# Reading side-chain replacements in a nanobody against Treponema chorismate mutase

The target was chorismate mutase from Treponema: MNGKRLYCIRGAVCCENTKDSIQENVGLLCAKVFRENMISAESLVNIQFTVTPDLDALNPATALRHYDTGVDTSAVPLFCSQEPVVRNMLPKVVRLMVTAYLPEGTAVVPSYLNGAQVLRPDLGRGSSV

The starting binder was a nanobody (VHH): EVQLLESGGGEVQPGGSLRLSCAASGFTLSDYNMHWYRQAPGKQREWVSTIYVLGSSKYASSVKGRFTISRDNAKNTLYLQMSSLRAEDTAVYYCAKMRFGAGDSGNSYYWGQGTLVTVKP

Structure prediction before any mutation:
Amino acid sequence: MNGKRLYCIRGAVCCENTKDSIQENVGLLCAKVFRENMISAESLVNIQFTVTPDLDALNPATALRHYDTGVDTSAVPLFCSQEPVVRNMLPKVVRLMVTAYLPEGTAVVPSYLNGAQVLRPDLGRGSSV
Amino acid sequence: EVQLLESGGGEVQPGGSLRLSCAASGFTLSDYNMHWYRQAPGKQREWVSTIYVLGSSKYASSVKGRFTISRDNAKNTLYLQMSSLRAEDTAVYYCAKMRFGAGDSGNSYYWGQGTLVTVKP
């Protein structure tokens, strides 16, 4: 892999439970993760999503397939699972993990948007990892 | 506590312009999607526009091309620039923020008190 290794990049976004909100928020989250980590289509291995039970208006994987992120994801395996139900869990959140080959030594940049920032208070706004 | 305060409404002639403001406190406005809604007499509250965290915007088809949503992050304020106003734009206008905190299971919003826009027939 020419000085590259596998990295996992995390992100999350809160959404209203509507097709339009899930479509736009998931698409924007993905586009931001791809841009900030310099991800290309050839470097992507897979993208895994989880969704809280209160988000049933649109599958996040479908949202990505129909959103122009600037990176062609048509051949990338996508998987979506239901988030474990735990007392006091953050509602209406889509989480993702992007697996990609990136140059060795890359400082990956996670993204937490539209209320999902509470999941990683240690990161603060604009923090990496 | 989250507070939203709309202002800038008033009476205007058809074809006129108004700029609505929504001063936010208790949260950083740029961290959240922000919305404008409106409610005409006898009708349900309807979505007008959204500005997303990353700065992109969407509009209801009835206002696209005439209204512009924007924000000033330094003033923690959301705006709606309205132009080419029509009688059917007469409504109370609200800014809104979705509630996403722990224990909030519904599609709940924080709302302002609203500002009345009247476009004379």

The site included target helix residues E24, N25, L28 and K32, the stretch from C14 to N17, and loops around K92 and N114. The nanobody faced it with its three binding loops, CDR1, CDR2 and CDR3. Residues are numbered sequentially along each chain, not by an antibody scheme.

All structures and binding effects described here were computed, and none was measured in an experiment. Each mutant was built from the best design so far, called the reference, and compared with it.

## 1. N to W at position 107

Replacing N with W at position 107 in CDR3 was predicted to impair binding severely. Binder N107 had made a hydrogen bond to the backbone of target N17, whereas the mutant could not be placed reliably on the target. The bulky indole may not have fitted where the small amide had been.

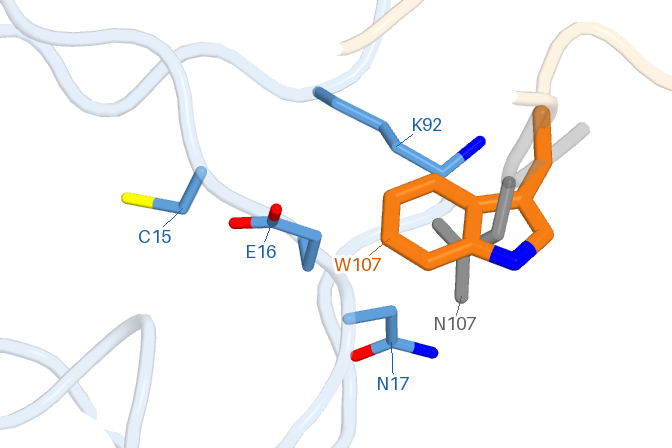
N to W at position 107, laid onto the reference pose, with the old side chain gray, the new one orange and target C15, E16, N17 and K92 blue. These views use one predicted model apiece and draw its polar contacts as dashes; the discussion ignores those that don't recur across predictions.

## 2. D to I at position 104

D to I at position 104 in CDR3 was predicted to improve binding, and this mutant became the reference. The old and new side chains each only grazed target P91. Elsewhere, binder S56 gained a hydrogen bond to target E24, and binder D31 lost a backbone hydrogen bond to target Q117. Removing a charge beside a nonpolar proline may have helped, but the local contacts did not explain the gain.

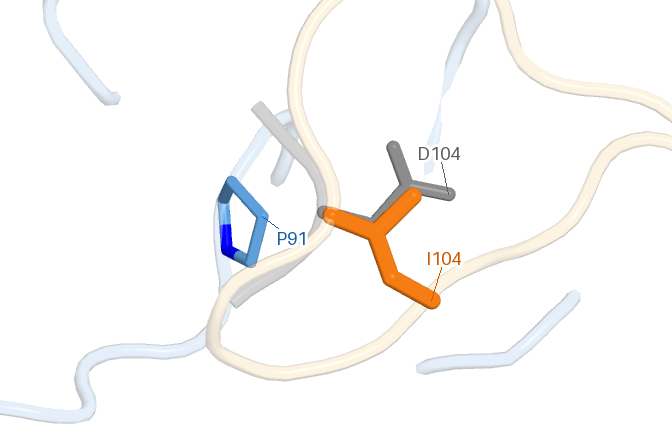
D to I at position 104, beside target P91.

## 3. D to Q at position 31 and Y to K at position 52

Together, D to Q at position 31 in CDR1 and Y to K at position 52 in CDR2 were predicted to be highly damaging. In the reference, binder D31 shared a backbone-to-backbone hydrogen bond with target N114, and binder Y52 lay against target E24, N25 and L28. The mutant had no trustworthy pose. A flexible, charged lysine is a poor substitute for an aromatic ring, but the effects of the two replacements could not be separated.

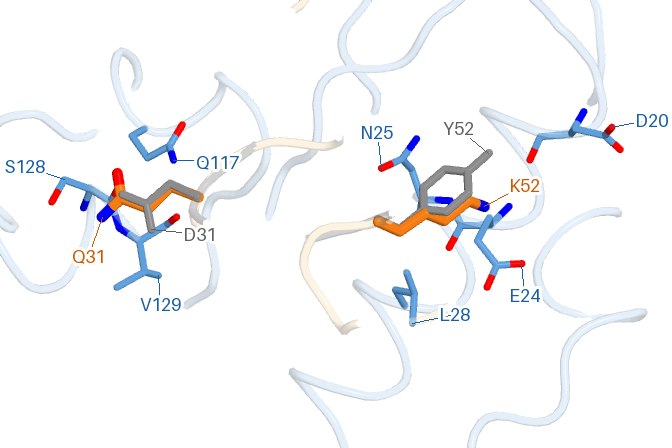
D to Q at position 31 and Y to K at position 52, laid onto the reference pose, with target residues including E24, N25, L28 and Q117.

## 4. Y to I at position 52

The single replacement Y to I at position 52 was predicted to diminish binding sharply. Without the tyrosine that had covered target E24, N25 and L28, no dependable complex emerged. Isoleucine is hydrophobic but short and branched, which suggested that this helix surface called for the reach and flat face of a ring.

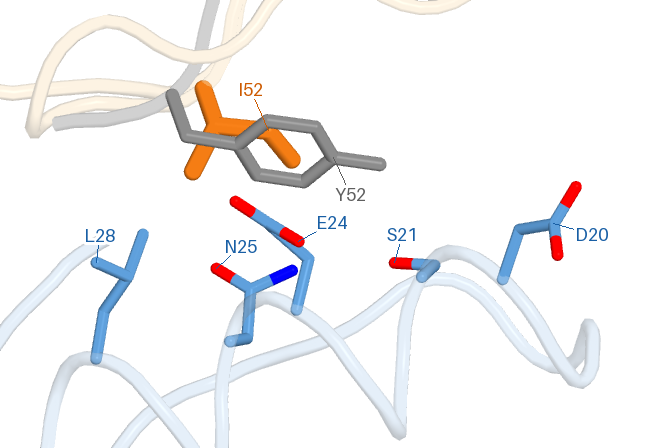
Y to I at position 52, with target D20, S21, E24, N25 and L28.

## 5. D to F at position 31

D to F at position 31 was predicted to be deleterious. The position exchanged its backbone hydrogen bond with target N114 for one with target Q117, and the new ring found no packing partner. Meanwhile, binder F100 lost contact with target C15 and K92, so the cost may have arisen from a shift in how CDR3 sat.

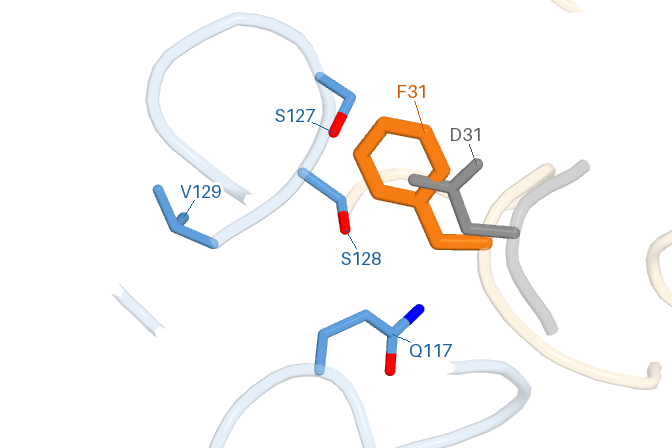
D to F at position 31, with target Q117, S127, S128 and V129.

## 6. A to Y at position 102

A to Y at position 102 in CDR3 was predicted to boost binding, and it joined I104 in the new reference. The alanine had touched target N88, whereas the tyrosine rested against target M89, L90 and V118. These side chains are nonpolar, and covering them with a broad ring probably accounted for the gain.

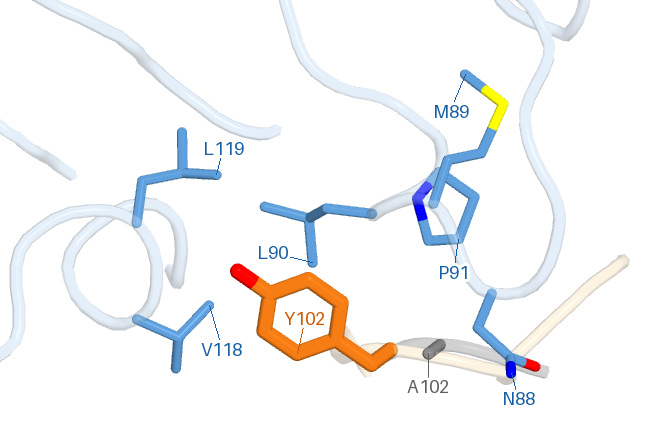
A to Y at position 102, with target N88, M89, L90, P91, V118 and L119.

## 7. G to V at position 103

The mutant carrying G to V at position 103 was predicted to have greatly impaired binding. The glycine had brushed target M89, but the valine made no lasting contact. Binder F100 lost target C15 and K92, and binder Y102 lost target V118; new contacts from binder D31, M98 and N107 did not compensate. Glycine permits backbone shapes that valine disfavors, so it may have let CDR3 seat the neighboring rings.

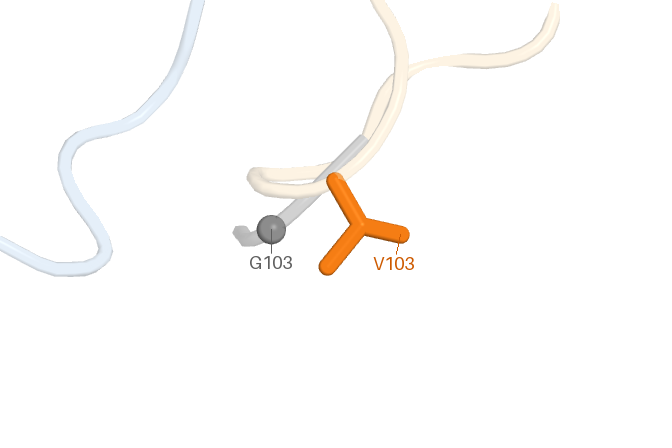
G to V at position 103, with no target residue near enough to be drawn.

## 8. Y to F at position 52 and G to R at position 106

Combining Y to F at position 52 with G to R at position 106 was predicted to be strongly deleterious. Binder F52 kept the tyrosine's helix contacts and added target S21, while binder K58 gained packing against target D20 and E24. In CDR3, however, the backbone hydrogen bond from G106 to target K92 gave way to a glancing contact. An arginine beside that positively charged lysine was a plausible cause, although neither replacement was tested alone.

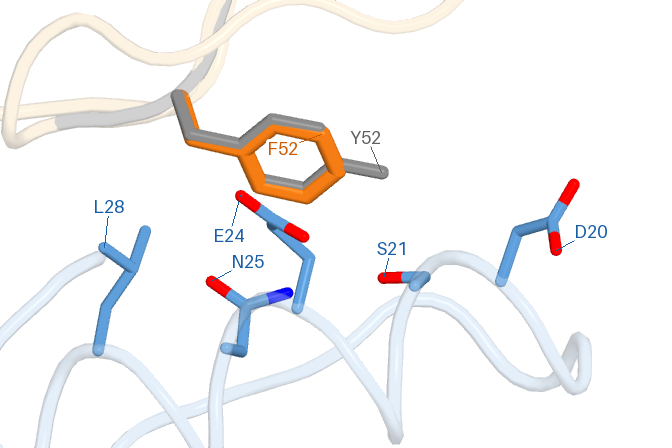
Y to F at position 52, with target D20, S21, E24, N25 and L28.

## 9. N to P at position 33

N to P at position 33 in CDR1 was predicted to be very damaging. Binder N33 had hydrogen-bonded to target N25 and held target N114 through packing and a backbone hydrogen bond. No convincing pose was found with proline, which lacks both the side-chain amide and the backbone NH. Lost hydrogen bonding or a distorted loop could have been responsible.

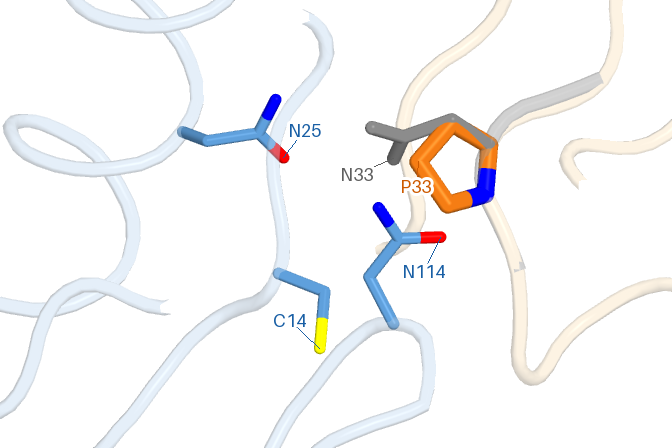
N to P at position 33, laid onto the reference pose, with target C14, N25 and N114.

## 10. Y to N at position 102

Changing Y to N at position 102 was predicted to diminish binding greatly. The packing against target M89, L90 and V118 disappeared, and the asparagine found no stable partner. Binder F100 also lost target C15, though binder D31 and N107 gained contacts. A short polar amide seemed poorly matched to this nonpolar patch.

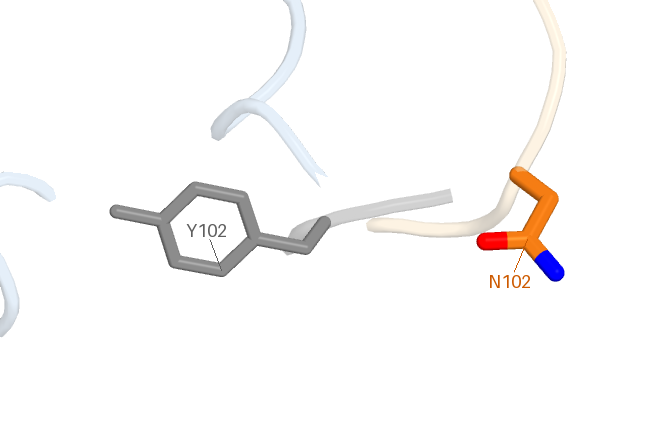
Y to N at position 102, with the reference binder laid onto the new pose and no target residue close enough to show.

## 11. Y to H at position 52

Y to H at position 52 was predicted to impair binding. Histidine stayed against target E24 and L28 but no longer reached N25. Binder Y109 lost its packing against target E16, while binder D31 and K58 picked up contacts. The smaller, more polar ring appeared to do only part of the tyrosine's job, consistent with a milder penalty than isoleucine had incurred.

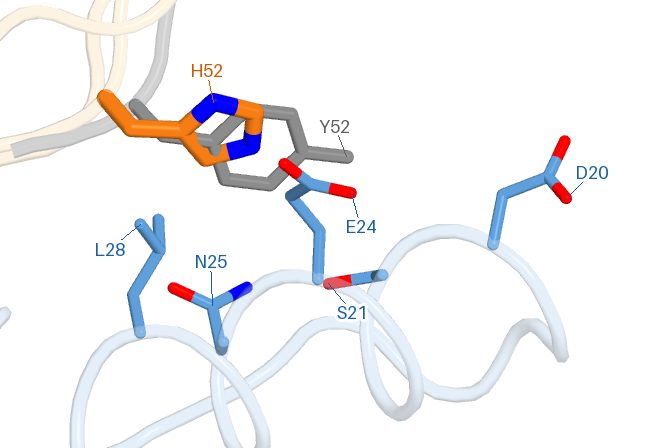
Y to H at position 52, with target D20, S21, E24, N25 and L28.

## 12. L to R at position 54

In CDR2, L to R at position 54 was predicted to be severely damaging. The leucine had leaned on target L28 and K32, whereas the arginine held no steady contact. Repulsion from the positive charge of target K32 was one reasonable explanation.

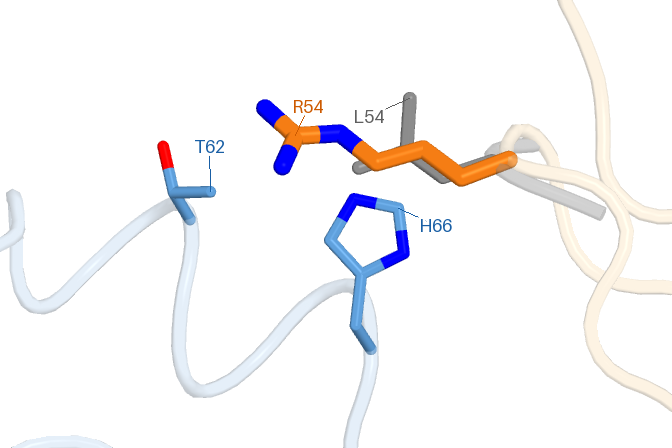
L to R at position 54, with the reference binder laid onto the new pose and target T62 and H66 shown.

## 13. Y to S at position 102

Y to S at position 102 was predicted to be highly deleterious. Serine touched target N88, as the original alanine had, and gave up target M89, L90 and V118. Taken with the alanine and asparagine results, this suggested that the position needed a side chain large enough to span that patch.

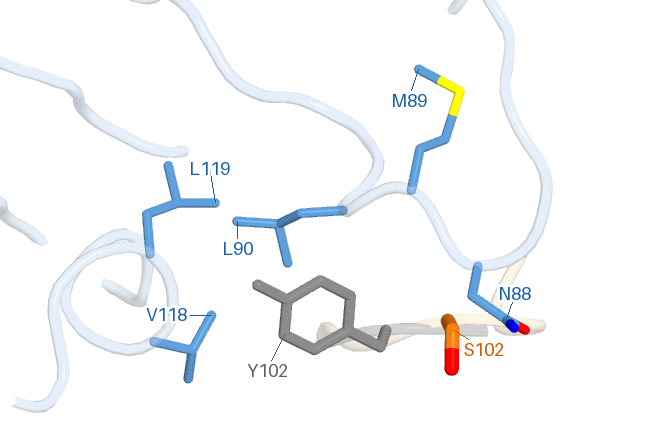
Y to S at position 102, with target N88, M89, L90, V118 and L119.

## 14. L to F at position 54

L to F at position 54 was predicted to be neutral, so the reference kept leucine. The ring retained target L28 and K32 and also reached target L113. Binder K58 gained packing against target E24, while binder Y32 lost target G115. Touching more of the target thus did not guarantee a better prediction.

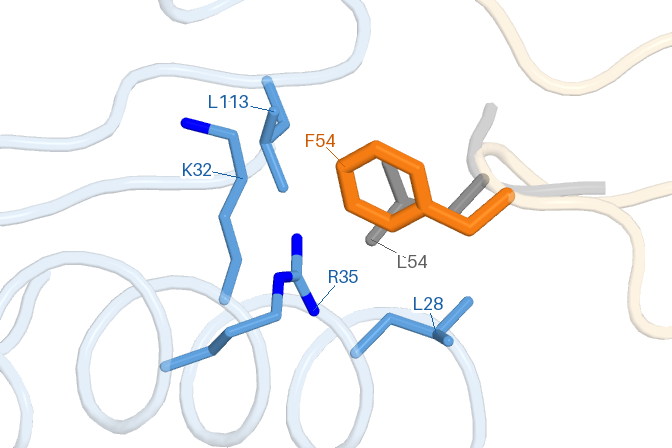
L to F at position 54, with target L28, K32, R35 and L113.

## 15. H to K at position 35 and M to A at position 98

H to K at position 35 in CDR1, paired with M to A at position 98 in CDR3, was predicted to be advantageous, and both entered the reference. The histidine's hydrogen bond to target E16 became a salt bridge from lysine. The alanine still touched target E16 but lacked the methionine's contact with target K92. Charge pairing may have driven the gain, perhaps with alanine making room, but neither replacement could be credited separately.

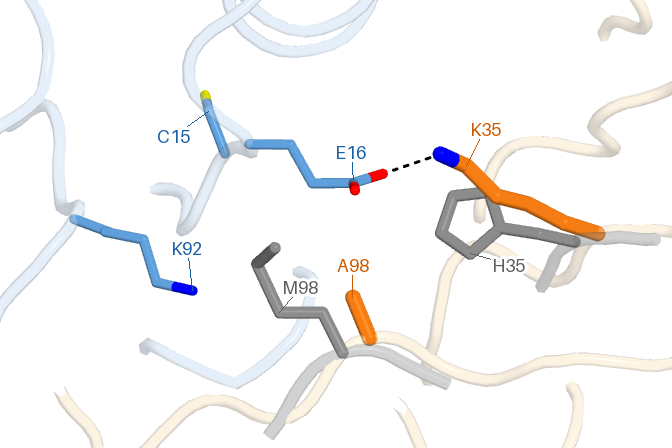
H to K at position 35 and M to A at position 98, with target C15, E16 and K92.

## 16. D to L at position 31 and G to L at position 106

D to L at position 31 together with G to L at position 106 was predicted to impair binding drastically. In this reference, binder D31 only skimmed target N114, G115, Q117 and V129, while binder G106 kept its backbone hydrogen bond to target K92. The mutant could not be positioned with confidence. As in mutant 8, losing the glycine was a possible cause, confounded by a second replacement.

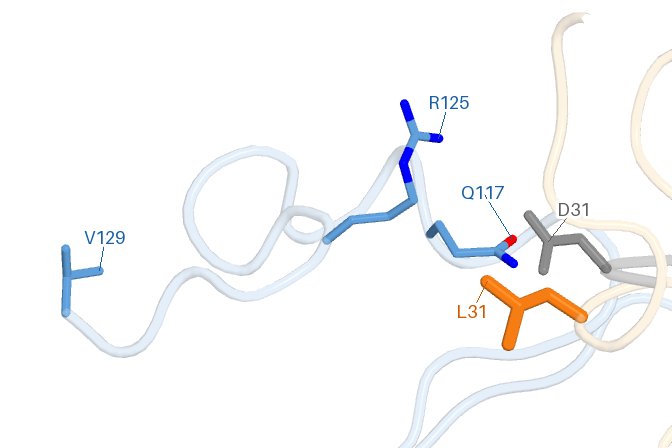
D to L at position 31, with target Q117, R125 and V129.

## 17. F to S at position 100

Replacing F with S at position 100 was predicted to diminish binding. The phenylalanine had nestled among target C14, C15, K92 and N114, but serine only lightly touched target N114 and G115. The small side chain probably left unfilled the space where these separate target segments met.

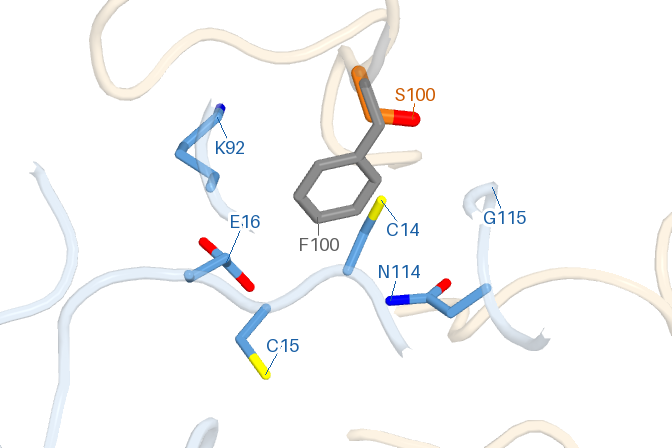
F to S at position 100, with target C14, C15, E16, K92, N114 and G115.

## 18. L to D at position 54

L to D at position 54 was predicted to be tolerated, with little change either way, and was not carried forward. Aspartate kept contact with target L28 but not K32, and binder S56 lost its hydrogen bond to target E24. A hydrophobic side chain therefore seemed dispensable here, which made positive charge the likelier problem with arginine.

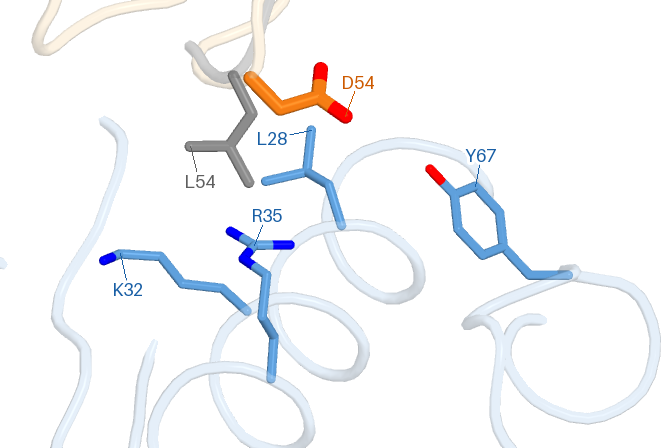
L to D at position 54, with target L28, K32, R35 and Y67.

## The final design and what this target wants

The best design overall was mutant 15: EVQLLESGGGEVQPGGSLRLSCAASGFTLSDYNMKWYRQAPGKQREWVSTIYVLGSSKYASSVKGRFTISRDNAKNTLYLQMSSLRAEDTAVYYCAKARFGYGISGNSYYWGQGTLVTVKP

It carried H to K at position 35, M to A at position 98, A to Y at position 102 and D to I at position 104. Together these were predicted to improve binding greatly over the start, and the interface was modelled with confidence.

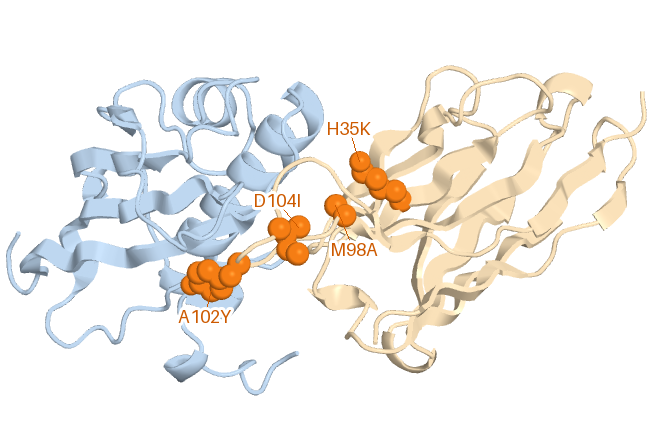
The whole final complex, with the target pale blue, the binder pale orange and the side chains that differ from the start as orange spheres.

The predictions favored aromatic side chains at the main packing positions: binder Y52 against the target helix at E24, N25 and L28, binder F100 among target C14, C15, K92 and N114, and binder Y102 over target M89, L90 and V118. Around them, the preferred design paired binder N33 with target N25 and N114, binder K35 and Y109 with target E16, and binder S56 and K58 with target E24. Binder K35 was favored in combination with A98, and I104 was favored for reasons the contacts left unclear.

On the binder, the predictions argued against smaller or nonaromatic residues at positions 52, 100 and 102, and against phenylalanine at 31, proline at 33 and tryptophan at 107. They supported keeping glycine at 103 and, less certainly, at 106. Position 54 accepted leucine, phenylalanine or aspartate, but arginine there, near target K32, was strongly disfavored.